Designing a minibinder against a Chryseobacterium DUF3575 protein

The target is a DUF3575 domain-containing protein from Chryseobacterium, or possibly one domain of it. The binding site is a largely hydrophobic stretch of strands, together with nearby loops and a short helical segment.

Target sequence: MKKYFVLAFLISTVTANAQLLENAAINVAYRYSGRNVLQAGLEFRIGDSRYQSVILGPSMLYTRINQTDKFLPEANVYYTNNGQLYGVSINQYSLEPRIGISLFNMLFLNTGYAFPIHKDKYFKGITFGVQFNIAPNNSKFYDKMRIM

The starting binder has 76 residues and meets this site with two helices and the loop between them.

Starting sequence: SHEKRKSLKKLAKTLKIAMPLLLAFMAYNTRQFIKNYPKADDPEEDKAWFIGEMKMTIAVYQAMEALLIAVEKELN

Predicted starting complex, target first:
Amino acid sequence: MKKYFVLAFLISTVTANAQLLENAAINVAYRYSGRNVLQAGLEFRIGDSRYQSVILGPSMLYTRINQTDKFLPEANVYYTNNGQLYGVSINQYSLEPRIGISLFNMLFLNTGYAFPIHKDKYFKGITFGVQFNIAPNNSKFYDKMRIM
Amino acid sequence: SHEKRKSLKKLAKTLKIAMPLLLAFMAYNTRQFIKNYPKADDPEEDKAWFIGEMKMTIAVYQAMEALLIAVEKELN
Repeated sequence: MKKYFVLAFLISTVTANAQLLENAAINVAYRYSGRNVLQAGLEFRIGDSRYQSVILGPSMLYTRINQTDKFLPEANVYYTNNGQLYGVSINQYSLEPRIGISLFNMLFLNTGYAFPIHKDKYFKGITFGVQFNIAPNNSKFYDKMRIM
Repeated sequence: SHEKRKSLKKLAKTLKIAMPLLLAFMAYNTRQFIKNYPKADDPEEDKAWFIGEMKMTIAVYQAMEALLIAVEKELN
């Protein structure tokens, strides 16, 4: 019995992932949060609104701390509305609310503030970011007109 | 100072590369709009959206241009 529930769950997950891929992008970014940070990640646009979006994204941050390479997971939530961008990012070291500009959901330009949430304050203060979102041609991730 | 001047030169070089790329970005999105607009299922909404996105993109370009002018003035 347990094996059939696991199989059903796996089949459901694969089906949901196919729908997520229609609304998915990969991203690459440069950020400054008291130190230089490179980012790569995934982003998923939620809903079917044409020019408004909620975007969820797991990402991986790369930076150097004390001459050591660090790779840090991060969770991101964004809201875009007609070029306006609002977001919150959280990783083990910081909570970072952000505001900025979304150009066609292809390019995010943002600024925010990293609040340290760890005794090691590696990410802090006023932040800046440039992010490129890369999606397939027929993806629903980008803001675009609907054609008949 | 030498370090300030080095940073300003690097910023100016970055802006001189980024600004043409942003123009190419605007051109690409304009071409896609012109191509698809005759087939749009809600042309007035789609036109308003495109105008808004392009105004924002132009504002970003103008900010980069103003910054480059200020940086080059400081270097002279």

Each variant makes one swap in the best design so far. All structures and binding effects here are computed predictions, and none has been measured in an experiment.

Problem: What happens on swapping tryptophan 49 to phenylalanine in the binder's second helix?

Solution: The variant is predicted to bind far worse than the start. Trp49 rests against the target's Tyr51, Phe104, Asp143 and Lys144, whereas with phenylalanine the binder has no reliable placement. The smaller ring may be unable to span those residues.

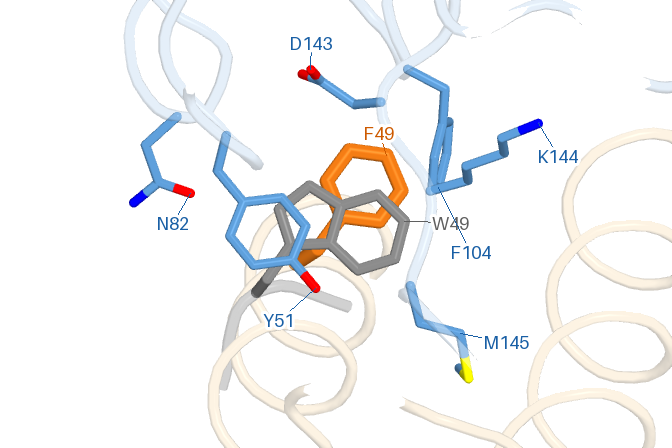
Tryptophan 49 (gray) to phenylalanine (orange), overlaid on the earlier pose, with target residues including Tyr51, Phe104 and Lys144 in blue. Here and below, any dashes link polar atoms that lie close in one sampled model; the discussion ignores those that don't recur across predictions.

Problem: How does glutamate 53 to tyrosine, one turn along, fare?

Solution: It comes out far behind in the prediction. Glu53 lies against the target's Phe104 and hydrogen bonds to the backbone of Gly83 and Phe104. Tyrosine leaves the binding mode uncertain, perhaps because it cannot reproduce the carboxylate's bonds.

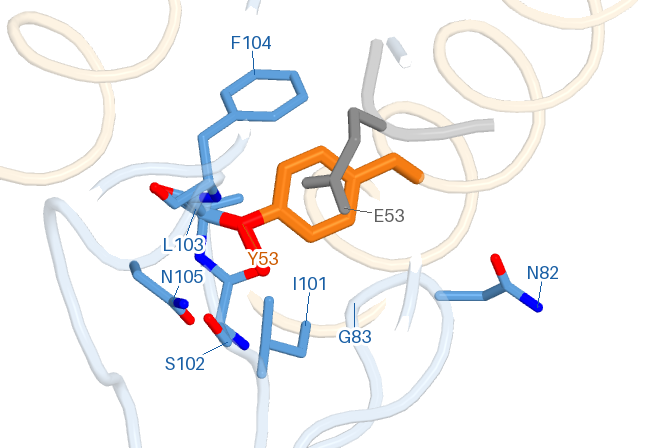
Glutamate 53 to tyrosine, near the target's Gly83, Leu103 and Phe104.

Problem: What about asparagine 29 to leucine in the binder's first helix?

Solution: This is a much poorer predicted binder. Asn29 touches the target's Phe104, and although leucine seems a natural partner for that ring, no dependable complex emerges.

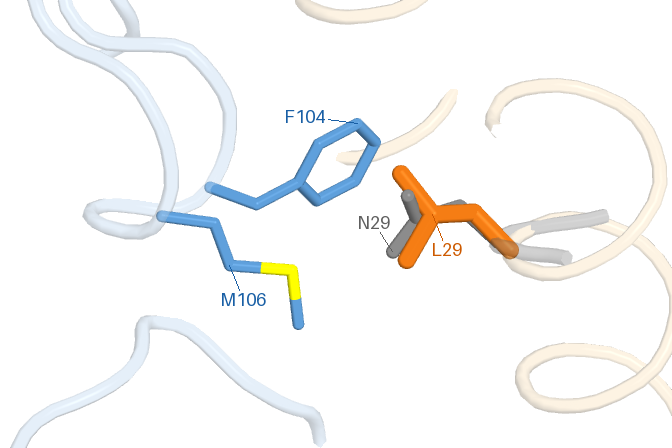
Asparagine 29 to leucine, overlaid on the earlier pose by the target's Phe104 and Met106.

Problem: What does swapping the binder's tryptophan 49 to isoleucine do?

Solution: Binding is predicted to be far weaker. No clear arrangement replaces tryptophan's contacts, suggesting that a short, branched hydrophobic group covers too little surface.

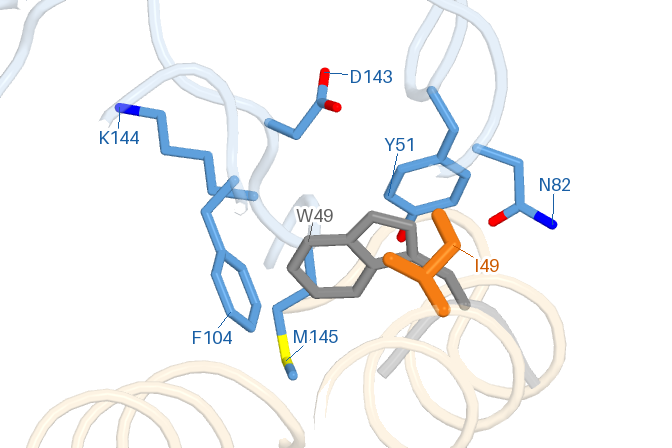
Tryptophan 49 to isoleucine, overlaid on the earlier pose by the target's Tyr51, Phe104 and Lys144.

Problem: How does the binder respond to asparagine 29 to histidine?

Solution: It is predicted to bind far better and becomes the best design so far. His29 keeps the contact with the target's Phe104 and adds Met106. Its flat ring may fit against both while retaining some of asparagine's polarity.

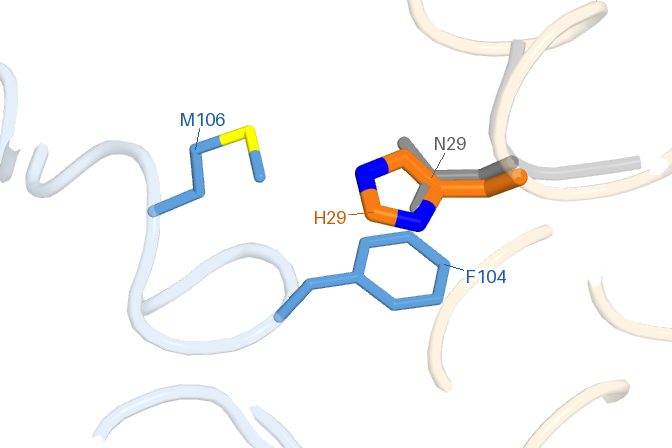
Asparagine 29 to histidine, beside the target's Phe104 and Met106.

Problem: With His29 carried forward, what comes of phenylalanine 50 to glutamine in the binder's second helix?

Solution: The variant is expected to be a much weaker binder. Phe50 sits against the target's Phe104, and with glutamine the docking is unresolved. A flexible amide is probably a poor substitute for an aromatic partner.

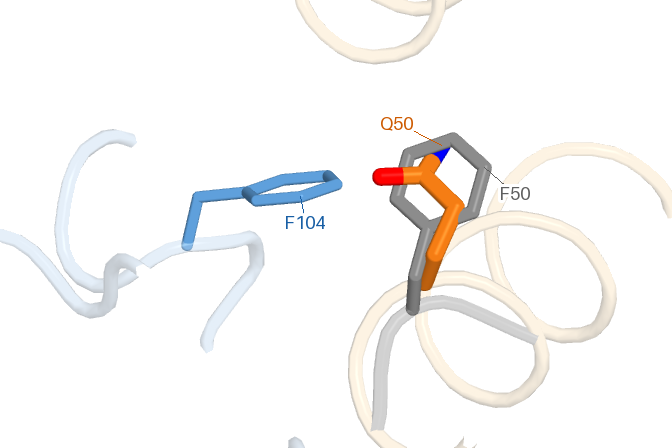
Phenylalanine 50 to glutamine, overlaid on the earlier pose by the target's Phe104.

Problem: What is the effect of changing the binder's tryptophan 49 to glutamate?

Solution: The prediction puts it far behind. Tryptophan's broad contacts give way to an uncertain placement. Besides losing the ring, the binder would carry another negative charge near the target's Asp143, which may add to the cost.

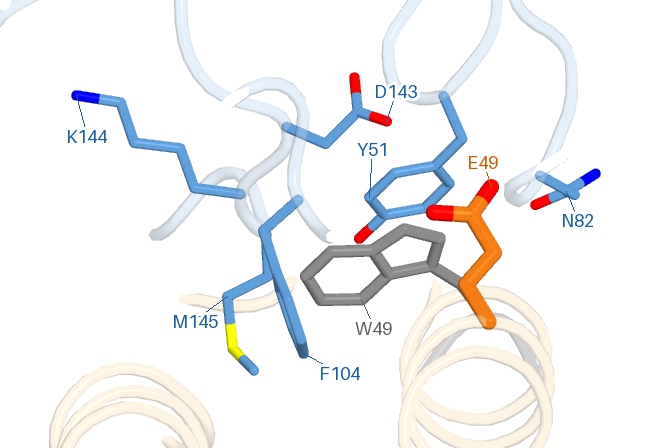
Tryptophan 49 to glutamate, overlaid on the earlier pose by the target's Phe104, Asp143 and Lys144.

Problem: How does phenylalanine 33 to tyrosine, in the binder's first helix, turn out?

Solution: It is predicted to bind much more weakly. Either ring touches the target's Met145, but the binder shifts, its Asp41 losing the target's Arg146 and its Met56 losing Leu103. Making room for the hydroxyl may cause that movement.

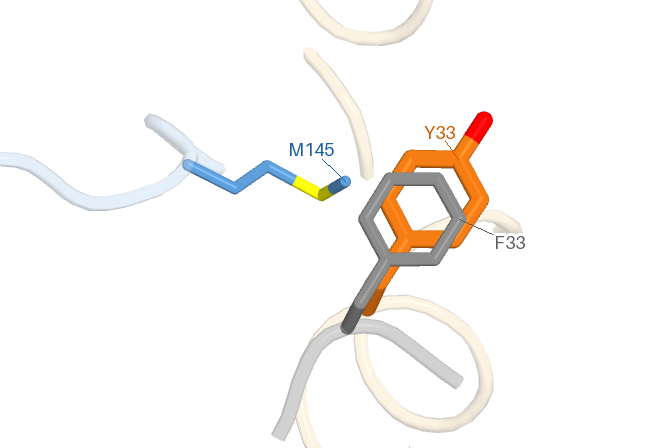
Phenylalanine 33 to tyrosine, beside the target's Met145.

Problem: What follows from aspartate 46 to glutamate in the binder's second helix?

Solution: The result is a far poorer predicted binder. Asp46 forms a salt bridge with the target's Arg50, hydrogen bonds to Tyr51 and touches Met145. Glutamate keeps the charge yet yields no trustworthy complex, so charge alone seems insufficient here.

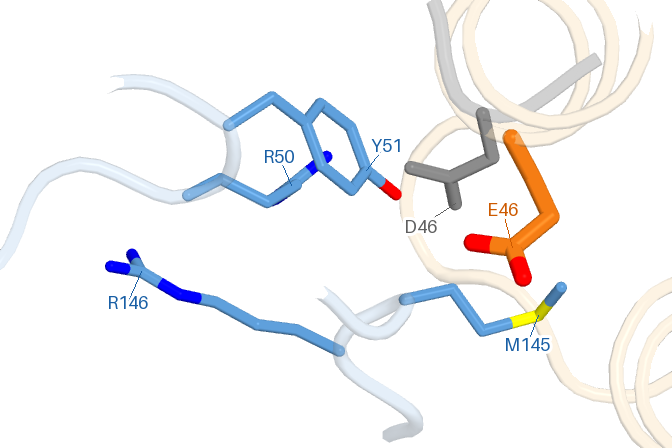
Aspartate 46 to glutamate, overlaid on the earlier pose by the target's Arg50, Tyr51 and Met145.

Problem: Farther along that helix, what does threonine 57 to tyrosine do?

Solution: This variant is predicted to bind far worse. Thr57 nestles against the target's Leu103, while the tyrosine version finds no settled position. The large ring may not fit.

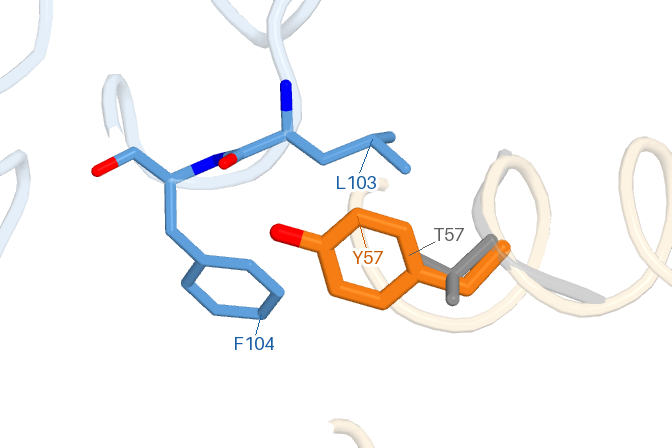
Threonine 57 to tyrosine, overlaid on the earlier pose by the target's Leu103 and Phe104.

Problem: And what of the binder's threonine 57 to aspartate?

Solution: It too comes out far behind in the prediction, with no dependable docking. Aspartate is close to threonine in size, so the likelier trouble is a charge against the target's nonpolar Leu103.

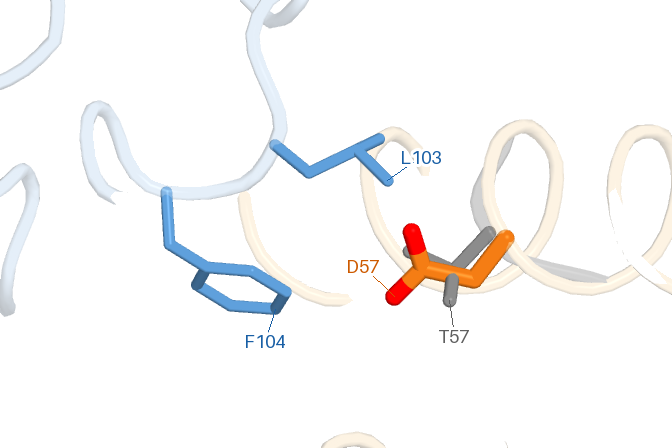
Threonine 57 to aspartate, overlaid on the earlier pose by the target's Leu103 and Phe104.

Problem: How does tyrosine 37 to glutamate, late in the binder's first helix, fare?

Solution: A much weaker binder is expected. Tyr37 only grazes the target's Met145, yet with glutamate the whole placement becomes doubtful. So slight a contact does not explain the result.

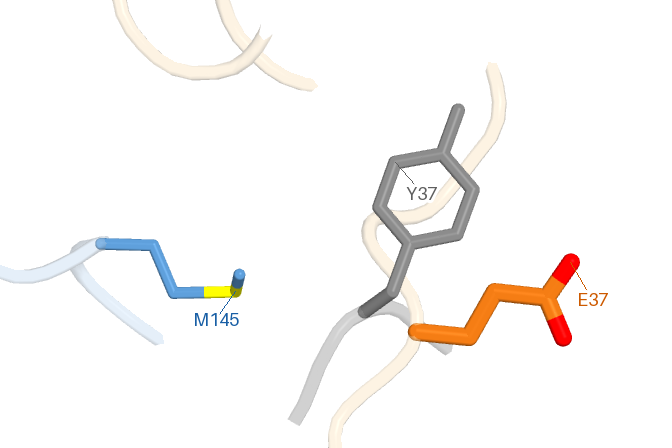
Tyrosine 37 to glutamate, overlaid on the earlier pose by the target's Met145.

Problem: What happens on swapping the binder's phenylalanine 50 to leucine?

Solution: Predicted binding is far worse. The ring contact with the target's Phe104 goes, and no reliable arrangement replaces it. Since glutamine also falls short, aromatic shape probably matters beyond hydrophobicity.

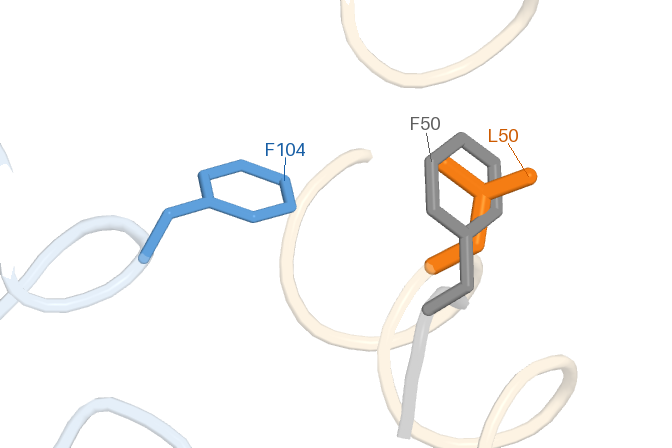
Phenylalanine 50 to leucine, overlaid on the earlier pose by the target's Phe104.

Problem: How does the binder take to histidine 29 to valine?

Solution: It is predicted to bind much more weakly. Valine reaches the target's Phe104 but not Met106. The binder's Asn36 also loses the target's Met145, and its Lys39 and Asp41 lose backbone hydrogen bonds to the target's Met148 and Arg146.

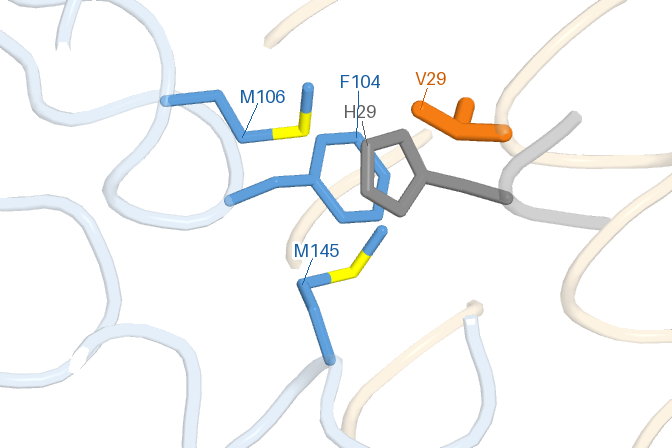
Histidine 29 to valine, with the target's Phe104, Met106 and Met145.

Problem: What comes of changing the binder's tryptophan 49 to glutamine?

Solution: The variant falls far behind in the prediction and cannot be placed with any certainty. Aromatic, aliphatic, charged and neutral polar replacements all fare badly, which points to a need for tryptophan's large double ring.

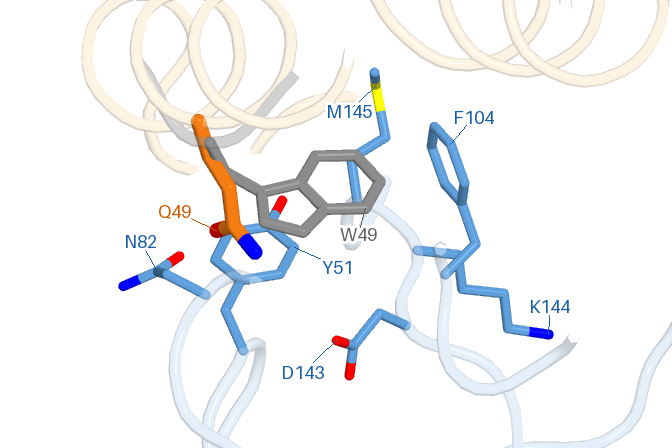
Tryptophan 49 to glutamine, overlaid on the earlier pose by the target's Tyr51, Phe104 and Asp143.

Problem: What does the binder's glutamate 53 to phenylalanine swap do?

Solution: It gives a far poorer predicted binder. The design docks differently, with Phe53 against the target's Met106. As with tyrosine, losing glutamate's hydrogen bonds to the backbone probably outweighs any relief from repulsion by the target's Asp143.

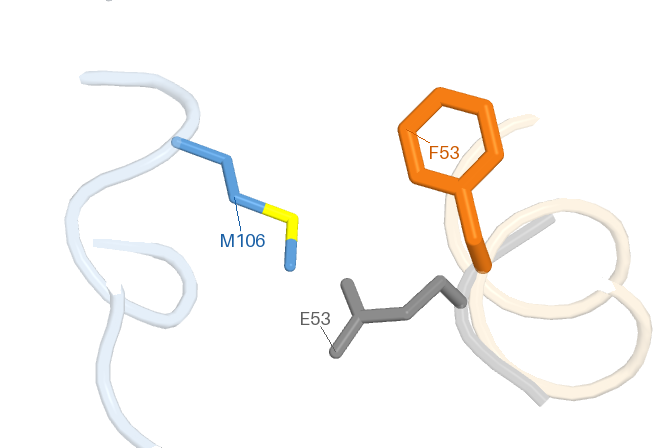
Glutamate 53 to phenylalanine by the target's Met106, with the old binder overlaid on the new pose.

Problem: How does the binder's histidine 29 to isoleucine swap turn out?

Solution: It is expected to be a much weaker binder. Isoleucine keeps the target's Phe104 and Met106 and adds Met148. The binder's Phe33 and Asn36 trade the target's Met145 for Ile147, and its Lys39 loses the backbone bond to Met148. Reaching Met106 is apparently not enough, and with leucine and valine also losing, histidine's flatness or polarity may be what counts.

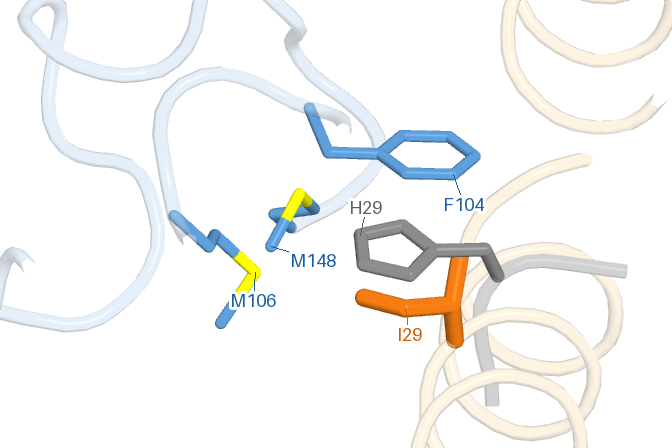
Histidine 29 to isoleucine, with the target's Phe104, Met106 and Met148.

Problem: What is the effect of glutamate 45 to valine, early in the binder's second helix?

Solution: The variant is predicted to bind more tightly and becomes the best design so far. Valine keeps the contact with the target's Tyr51 but gives up a salt bridge to Arg50, and the binder's Met56 loses the target's Leu103. These contacts do not explain the gain, though a nonpolar neighbor may suit Tyr51.

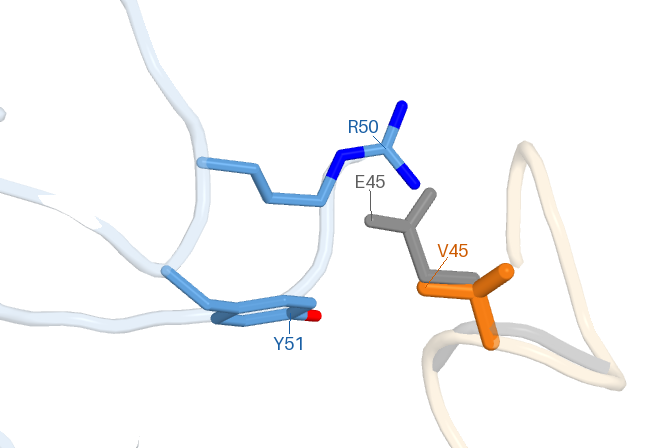
Glutamate 45 to valine, beside the target's Arg50 and Tyr51.

Problem: With His29 and Val45 in the binder, what does aspartate 46 to phenylalanine do?

Solution: It comes out ahead in the prediction and is kept. Position 46 leaves the target's Arg50, Tyr51 and Met145 to lie against Lys144, Ile147 and Met148. The binder's Phe25 gains the target's Leu107 and Phe132, and its Tyr28 gains Met106, while its Phe33 and Asn36 lose Met145, and Asn36 also loses Ile147. The new nonpolar packing plausibly outweighs the lost polar bonds.

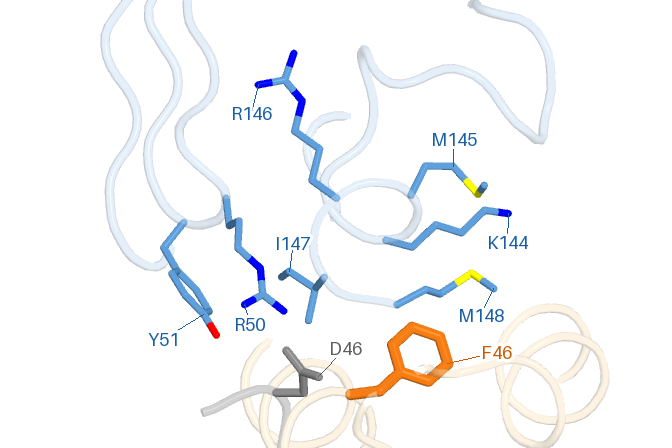
Aspartate 46 to phenylalanine, with the target's Arg50, Tyr51, Lys144, Ile147 and Met148.

The best design overall combines asparagine 29 to histidine, glutamate 45 to valine and aspartate 46 to phenylalanine. It is predicted to bind far better than the start, and its interface is modelled with confidence.

Final sequence: SHEKRKSLKKLAKTLKIAMPLLLAFMAYHTRQFIKNYPKADDPEVFKAWFIGEMKMTIAVYQAMEALLIAVEKELN

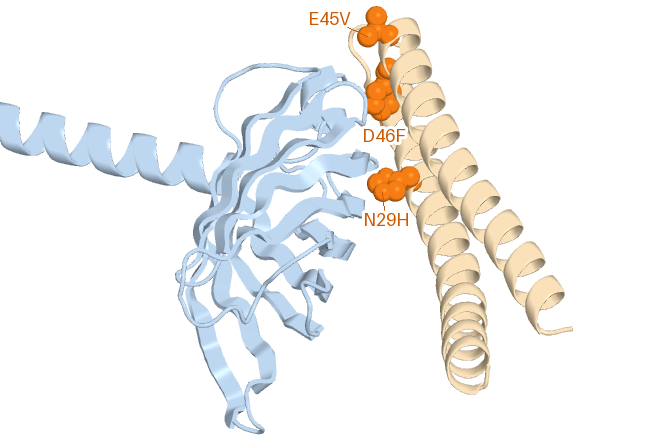
The final complex, with the target pale blue, the binder pale orange and the changed side chains as orange spheres.

The predictions favor a binder that surrounds the target's Phe104, here with Phe25, His29, Trp49, Phe50, Glu53 and Met54. They prefer a small polar ring at 29, tryptophan at 49, an aromatic ring at 50 and a glutamate at 53 that bonds to the target's backbone. Nearby, they favor compact, uncharged threonine at 57, valine over glutamate at 45, and a hydrophobic ring at 46 facing the target's Ile147 and Met148. Salt bridges to the target's Arg50 appear dispensable.

The predictions argue against aliphatic side chains at binder position 29, smaller ones at 49 or 50, aromatics at 53, bulk or negative charge at 57, tyrosine at 33, and glutamate at 37 or 46.